# Mutations in a helical minibinder against ribosomal RNA small subunit methyltransferase G

A tryptophan, set among aliphatic and basic side chains on a largely helical surface, was the most distinctive residue of the site on the target, ribosomal RNA small subunit methyltransferase G from Hyphomicrobiales. All structures and binding outcomes described here were predicted by a model, and none was measured.

Target sequence: MSADIRFDSLKTIVPAVSRETADRLIAFEDLFRKWSKAINLASPSTLADLWNRHILDSAQLFPLAKEATRWLDIGSGGGFPGIVTACFLAERSGGCIDLVESAGKKAAFLRTAAGHLYVPARVHSARIESMWEKIETPQVVTARALASLGDLFTLAEPWLSDGAKALFQKGRDYQREIDESRVGWSFDLVKHPSAIDQASVILEISNLRRKTD

Starting sequence of the 72-residue binder: SEEDEEKDRKFYPEIRRLMAEKLIDFFDGKITKQQALNAVWEKAKQFPNENLGAAVFDEYIDMVNAVEEAKQ

Here is the predicted structure of the unmutated complex.
């Protein structure tokens, strides 16, 4: 796939994307592909369609919070969505994102990527709960493929109850997870269909509170 | 000082880029482990905040070790 085809695909997701940001994302795709085999970042099937299934899938979050400059990605893994978001934030004044990943080899990869791409990402090699008092409440918290929705609420509660908005990427069972989480949690919800996978959704969550009966 | 804090903020992105470049070169087999460590050490010593410079270099050592382990 050529660089022009990659750029055009990004514009359908993020119309304002620059060539500079697209070039960063292409460089990230190359770095991820090179290192993934050595660090076990992704399966071979994932590598077959990395641009669509990971780069574009991550990029679609950015337009949902156009004015947010302070982001937090929990369970960052191989950098989806965290590093992709950092690439977009690199052109936004005051843009920054914290990435939390407990696996040492993955955190090393994320730090290498952030430095190589020259993007405003700070990588924390730590458990999410240990960062509750070390990371000031962001405007946006993101997660993909980390945990059930209820577990995500528990992991992110200190930030989400303090005014942060969540953008959580969920798969086919998202409605069941929403229904189950309503038992213990009160929250506002907007569902955004995924532009990449018909079975997937982005859950925009605000005003999270634990129910007390 | 405020001037030293400003220098630390500007210095950190630069050293992060150097660290990434040397790690990629080490991963690719273009330089040795010791060459990767030495190049970044000389830059890390320039941090006005000695504790920040030491922490950055410790982080880099962990990254180099993770890459070394991945290469085996």
């Amino acid at each position: 796939m050529s660089a022009d085809i990659r750029f055009d695909s990004l514009k359908t997701i993020v119309p304002a994307v620059s060539r500079e940001t697209a070039d960063r994302l292409i460089a990230f795709e190359d770095l991820f592909r090179k290192w993934s085999k050595a660090i076990n970042l992704a399966s071979p099937s994932t590598l077959a369609d990395l641009w669509n299934r990971h780069i574009l899938d991550s990029a679609q979050l950015f337009p949902l919070a156009k004015e947010a400059t302070r982001w937090l990605d929990i369970g960052s893994g191989g950098g989806f969505p965290g590093i992709v978001t950092a690439c977009f934030l690199a052109e936004r004044s005051g843009g920054c994102i914290d990435l939390v990943e407990s696996a040492g080899k993955k955190a090393a990869f994320l730090r290498t990527a952030a430095g190589h791409l020259y993007v405003p990402a700070r990588v924390h090699s730590a458990r999410i709960e240990s960062m509750w008092e070390k990371i000031e409440t962001p405007q946006v918290v993101t997660a993909r493929a980390l945990a059930s929705l209820g577990d995500l609420f528990t992991l992110a509660e200190p930030w989400l109850s303090d005014g942060a908005k969540a953008l959580f990427q969920k798969g086919r069972d998202y409605q069941r997870e929403i229904d189950e989480s309503r038992v213990g949690w009160s929250f506002d919800l907007v569902k955004h269909p995924s532009a990449i996978d018909q079975a997937s959704v982005i859950l925009e969550i605000s005003n999270l509170r634990r129910k007390t009966d | 000082s405020e001037e030293d804090e400003e220098k630390d903020r500007k210095f950190y992105p630069e050293i992060r880029r150097l660290m990434a470049e040397k790690l990629i070169d080490f991963f690719d087999g273009k330089i040795t482990k010791q060459q990767a460590l030495n190049a970044v050490w000389e830059k890390a010593k320039q941090f006005p905040n000695e504790n920040l410079g030491a922490a950055v270099f410790d982080e880099y050592i962990d990254m180099v070790n993770a890459v070394e382990e991945a290469k085996q």

Binder helix 1 ran from target Y118, past G115, H116 and T112, to K34, W35 and A38. Binder helix 3 lay against target K105, A108 and R111 and also reached W35. Each variant was made from, and compared with, the template, meaning the best design up to that point.

## E59M

E59M, in binder helix 3, underperformed the template in silico by a wide margin. The glutamate had lain against target R111 and formed a salt bridge with it, whereas the variant could not be placed reliably on the target. Methionine removed the charge and also changed the side chain's shape, so the loss could not be assigned to the salt bridge alone.

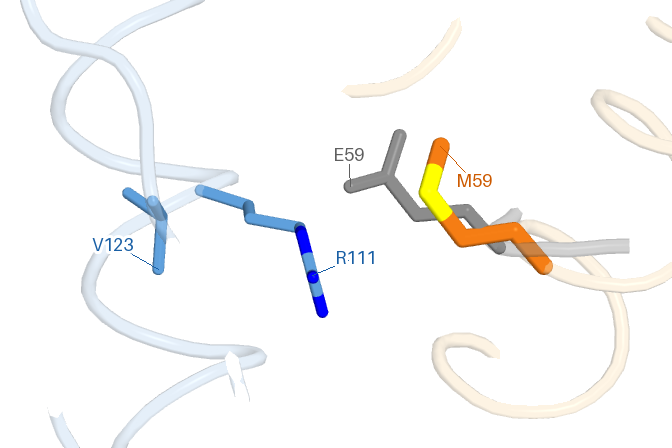
E59M beside target R111 and V123, with the old side chain in gray, the new one in orange and target residues in blue. Only one of the repeated predictions is pictured each time, with dashes for its possible hydrogen bonds; some don't hold up in repeat predictions, and the text doesn't count them.

## A20D

The helix 1 mutation A20D strongly underperformed in silico. Alanine had fitted against target T112, G115 and H116, where the glycine allowed a close approach. With aspartate no dependable complex emerged, probably because this spot had little room for a larger side chain, and burying a charge would have added to the cost.

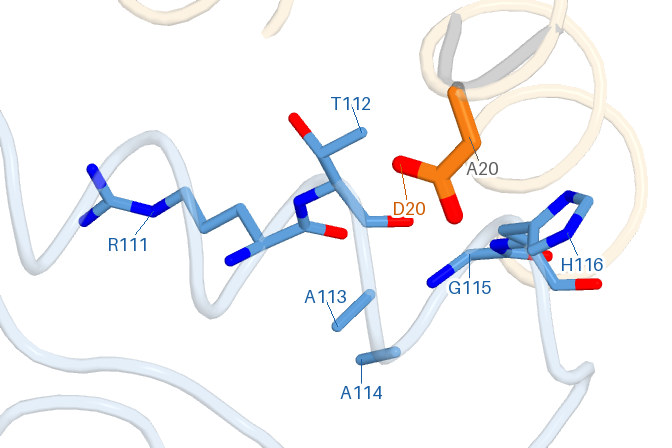
A20D laid onto the template's pose, with target R111, T112, A113, A114, G115 and H116.

## F27L

F27L, further along helix 1, performed on a par with the template in silico and was not kept. Phenylalanine had covered target K34, W35 and A38, and leucine retained the latter two. The contact with target K105 also passed from binder A66 to A70. A smaller hydrophobic residue appeared adequate in this background.

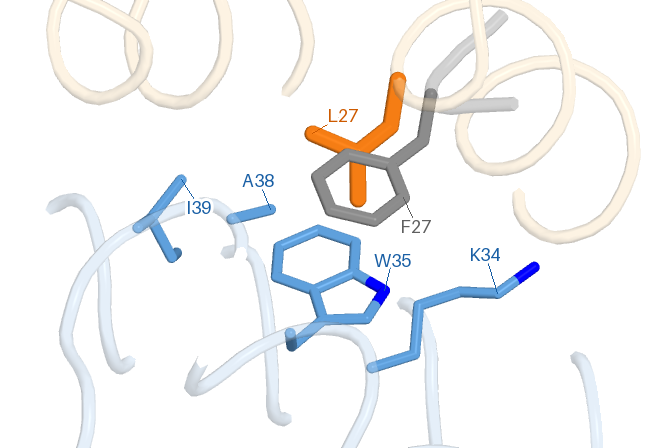
F27L with target K34, W35, A38 and I39.

## I24V

With I24V in helix 1, the design underperformed severely in silico. Isoleucine had spanned target L31, T112 and H116, and the valine variant had no well-defined binding mode. Valine has the same branching but one carbon fewer, which suggested that isoleucine's full reach was needed to fill this patch.

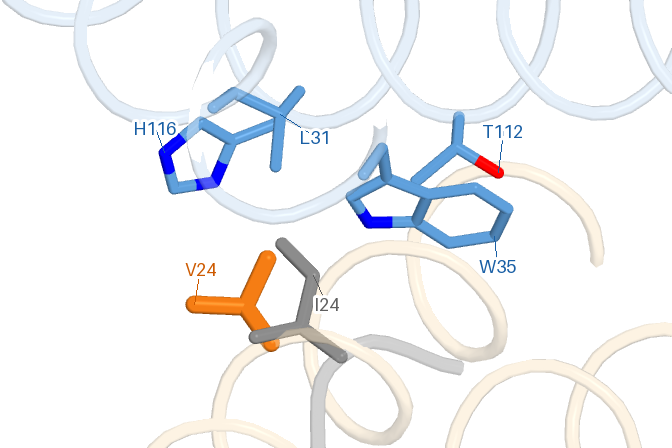
I24V with target L31, W35, T112 and H116.

## L23I

L23I, also in helix 1, outperformed the starting design in silico by a wide margin and became the template. Leucine had only grazed target W35 and T112, whereas isoleucine packed against both. Since the two residues are isomers, the gain probably came from shape, with a branch nearer the backbone placing hydrophobic surface against the tryptophan ring and the threonine.

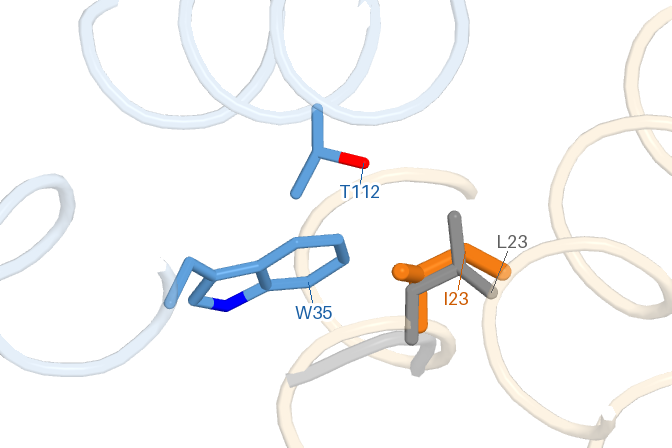
L23I with target W35 and T112.

## N51D

N51D, in helix 3, matched the L23I template in silico and was not adopted. Neither asparagine nor aspartate made a lasting contact with the target, although binder A70 gained a contact with target A38. The added charge presumably lay too far from the interface to matter.

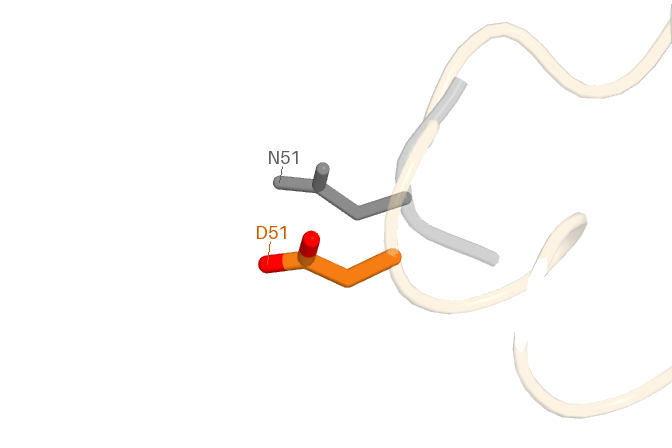
N51D, with no target residue near enough to be drawn.

## R16Y/F27L

The helix 1 pair R16Y/F27L greatly underperformed the template in silico. Binder R16 had only brushed target G115, while F27 had rested on K34, W35 and A38. The variant yielded no trustworthy complex, and this result alone could not separate the ring added at position 16 from the ring removed at position 27.

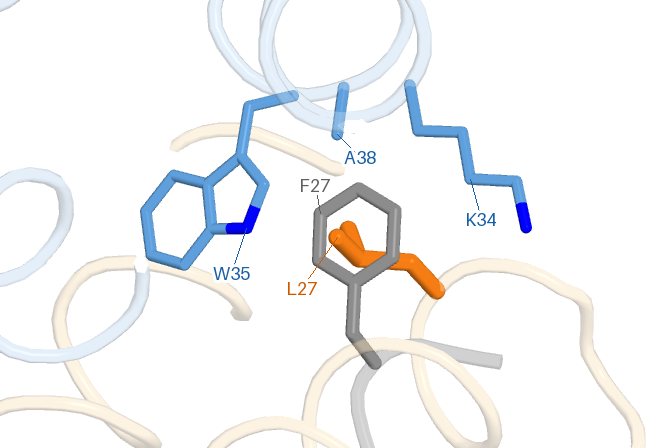
The F27L mutation of the pair, with target K34, W35 and A38.

## F27L in the L23I background

On its own, F27L underperformed the L23I template in silico. Leucine kept target K34 and W35 but lost A38, and a new hydrogen bond from binder R16 to the backbone of target A121 evidently did not compensate. Leucine's fit seemed to depend on its surroundings, including residue 23 one helical turn away. The loss was smaller than with R16Y/F27L, implying that R16Y had added to the damage there.

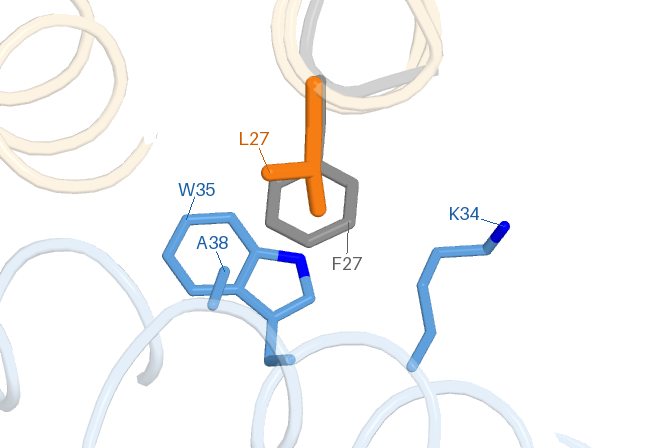
F27L with target K34, W35 and A38.

## R17H/P48V

R17H/P48V outperformed the template in silico, and both mutations were carried forward with L23I. In helix 1, R17 had lain against target Y118 alone. Histidine kept that contact, added one with H116 and formed a hydrogen bond to the backbone of G115, while binder E21 gained a hydrogen bond to target H116. Binder loop position 48 had no persistent target contact before or after. The contacts pointed to the compact, polar ring of histidine as the likelier contributor, but neither mutation was tested alone.

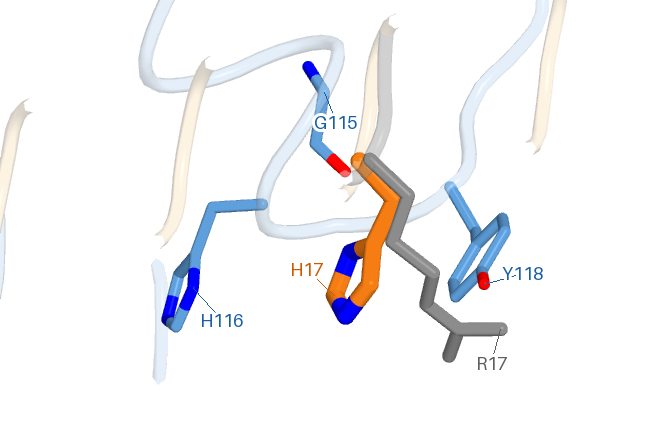
R17H with target G115, H116 and Y118.

## A20H/A70S

Against the updated template, A20H/A70S underperformed heavily in silico. Binder A20 had sat against target T112, G115 and H116, whereas A70, near the end of helix 3, had only skimmed A38 and I39. The variant had no reliable placement. Crowding by histidine was the more plausible cause, although a contribution from the serine was not excluded.

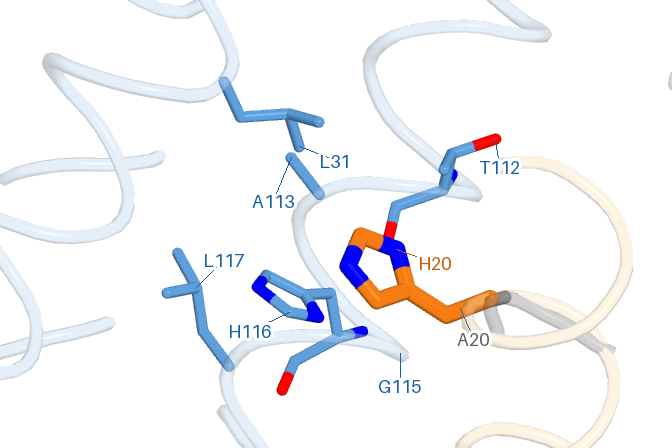
A20H laid onto the template's pose, with target L31, T112, A113, G115, H116 and L117.

## E59I

E59I left performance in silico essentially unchanged, and the template kept its glutamate. Isoleucine gave up the salt bridge to target R111 but still lay against that side chain. Hydrogen bonds also appeared from binder E14 to target Y118 and from binder R16 to the backbone of target A121. The charge at position 59 therefore seemed dispensable, and the contacts did not explain why methionine had fared so much worse in the starting design.

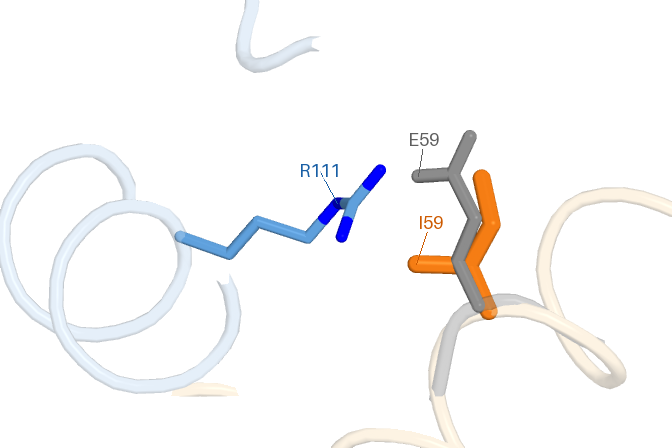
E59I beside target R111.

## F27L in the R17H/L23I/P48V background

This time F27L was level with the template in silico, and phenylalanine stayed. Leucine preserved the contacts with target K34, W35 and A38. In addition, binder I24 reached target K34, and binder E14 formed a hydrogen bond to target Y118. Both neutral F27L variants had retained A38, which hinted that reaching it mattered more than having an aromatic ring.

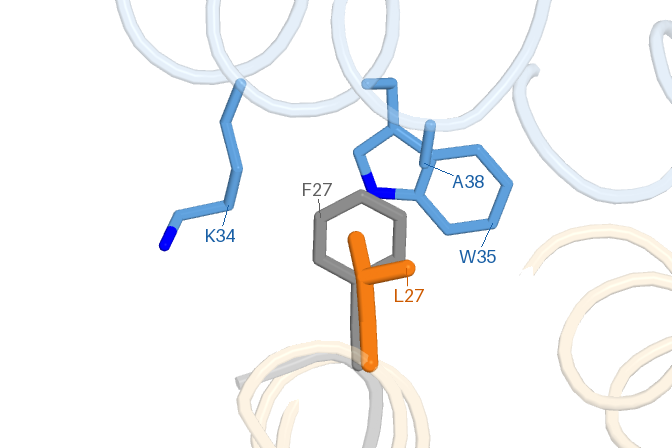
F27L against target K34, W35 and A38.

## A20H/F27N

A20H/F27N underperformed in silico by a large margin. The binder adopted a different pose, in which position 20 had left target T112, G115 and H116, position 27 had left K34, W35 and A38, and neither found a steady new partner. Bulk at a tight spot and a polar amide on a hydrophobic patch could each have dislodged helix 1.

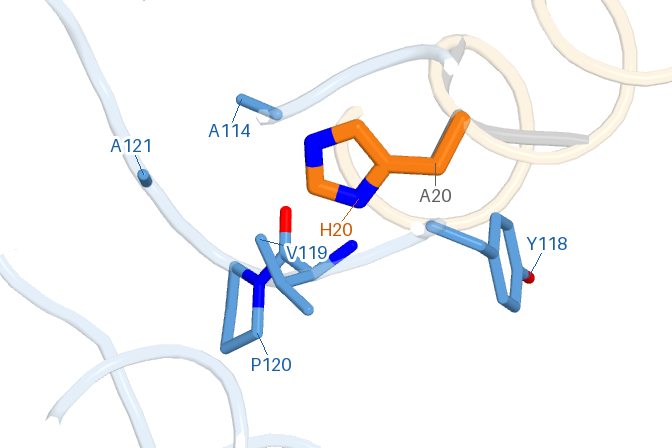
A20H with the template binder laid onto the new pose, showing target A114, Y118, V119, P120 and A121.

## H17W/E69W

The double mutation H17W/E69W markedly underperformed in silico, falling far below the template. Binder H17 had engaged target G115, H116 and Y118, and E69 in helix 3 had lain against target K105 in a salt bridge. No credible complex was obtained. Tryptophan might have been too large at position 17, and it removed a complementary charge at position 69, but the two effects were not separated.

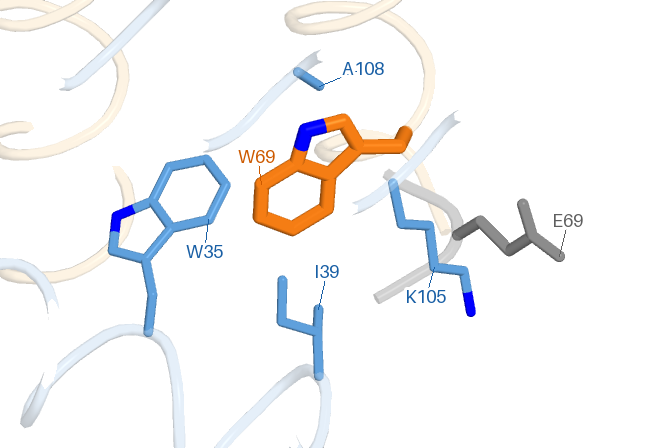
E69W laid onto the template's pose, with target W35, I39, K105 and A108.

## E21D/D28P

With E21D/D28P in helix 1, the design greatly underperformed in silico. The template had a hydrogen bond from E21 to target H116 and a salt bridge from D28 to target K34, whereas the variant could not be positioned with confidence. Aspartate shortened the reach toward H116. Proline removed the charge facing K34 and, lacking a backbone amide hydrogen, might also have distorted the helix. Neither mutation was examined singly.

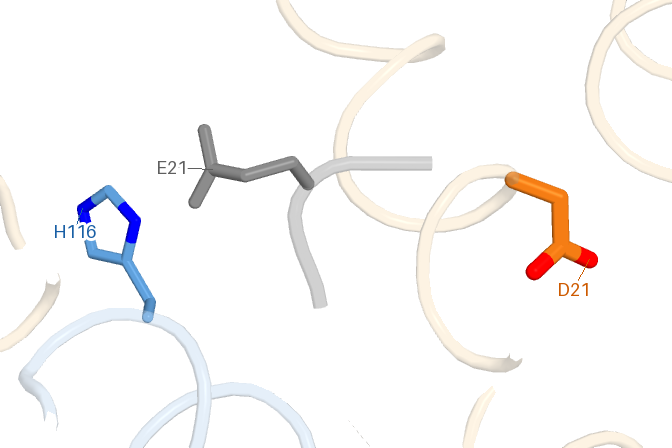
E21D laid onto the template's pose, with target H116.

## A20H

A20H alone severely underperformed the template in silico. Alanine's close fit to target T112, G115 and H116 gave way to an uncertain binding mode. This mutation was thus sufficient for a loss like those of the two pairs that contained it. Together with A20D, it suggested that position 20 had room only for a very small side chain.

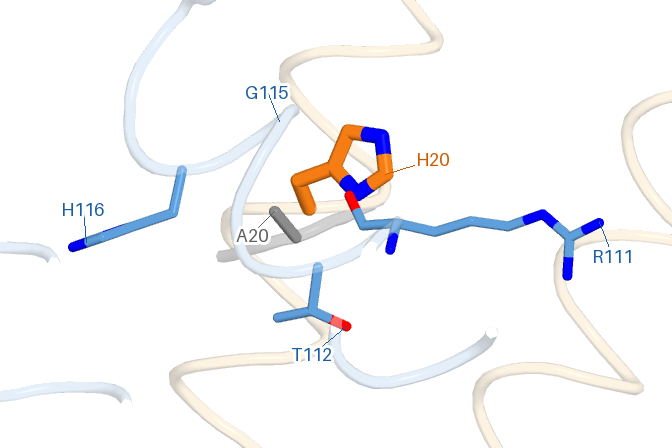
A20H with target R111, T112, G115 and H116.

## H17L/E21L

In silico, H17L/E21L underperformed by a wide margin. The two helix 1 residues had formed hydrogen bonds to the target, H17 to the backbone of G115 and E21 to H116, and H17 had also lain against H116 and Y118. Leucine side chains could supply neither hydrogen bond, and the variant settled into no dependable pose.

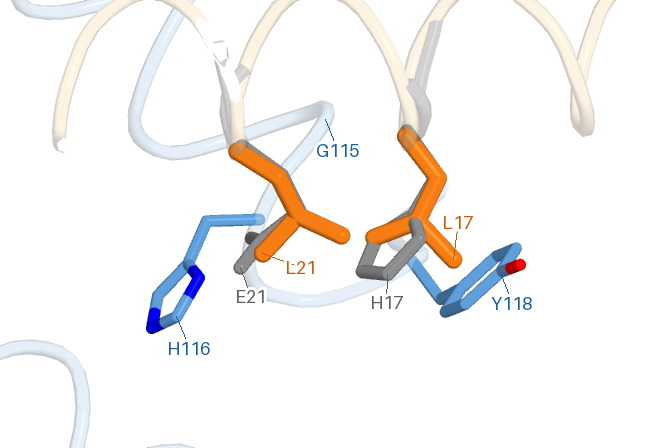
H17L/E21L laid onto the template's pose, with target G115, H116 and Y118.

## E21L

E21L by itself was comparable to the template in silico and was not retained. Leucine replaced the hydrogen bond to target H116 with a glancing contact, so that bond appeared to contribute little. The loss with H17L/E21L therefore probably arose from H17L, alone or in combination with E21L.

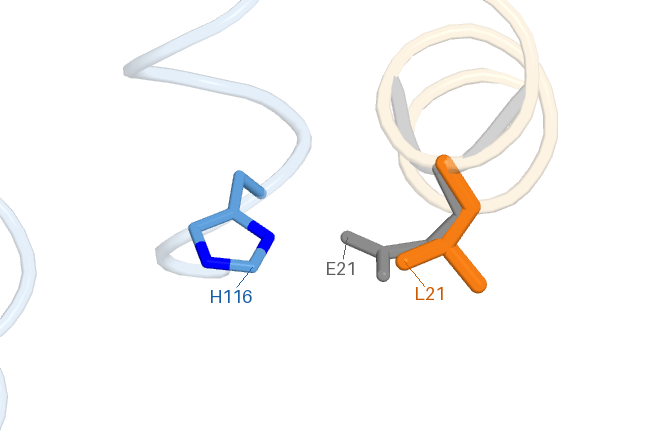
E21L beside target H116.

## The R17H/L23I/P48V design

The best design overall carried R17H/L23I/P48V. It far outperformed the starting design in silico, and its interface was predicted with confidence.

Final sequence: SEEDEEKDRKFYPEIRHLMAEKIIDFFDGKITKQQALNAVWEKAKQFVNENLGAAVFDEYIDMVNAVEEAKQ

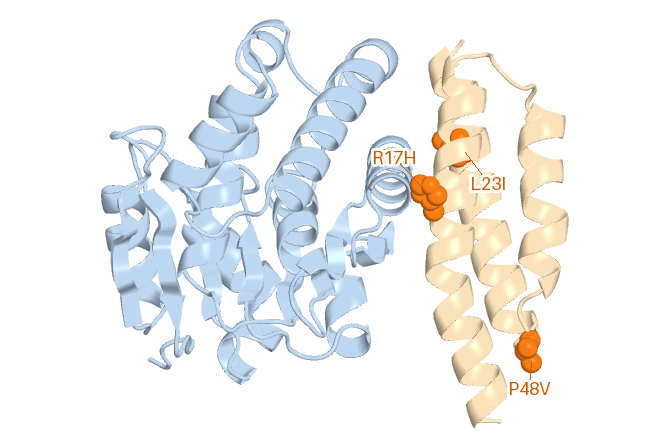
The whole final complex, with the target in pale blue, the binder in pale orange and the R17H/L23I/P48V side chains as orange spheres.

The predictions favored a closely fitted hydrophobic face on binder helix 1. It had alanine at position 20 against target T112, G115 and H116, isoleucine at 23 against W35 and T112, and isoleucine at 24 reaching L31. At binder position 27, phenylalanine was the most dependable cover for target K34, W35 and A38, and leucine at best equalled it. Histidine was favored at binder position 17, where it could both pack and form a hydrogen bond to the target backbone, although its gain was seen only together with P48V.

On binder helix 3, M63 packed against target A108, R111 and T112, A66 against K105, and V67 against W35. Binder D28, E59 and E69 paired with target K34, R111 and K105, respectively. Not every polar contact appeared necessary, since E59I and E21L were tolerated, and binder R16 remained close to the like charge of target R111.

The predictions disfavored larger side chains at binder position 20, valine at 24 and, in the starting design, methionine at 59. Less directly, the paired mutations argued against leucine or tryptophan at 17, tyrosine at 16, asparagine at 27, proline at 28 and tryptophan at 69.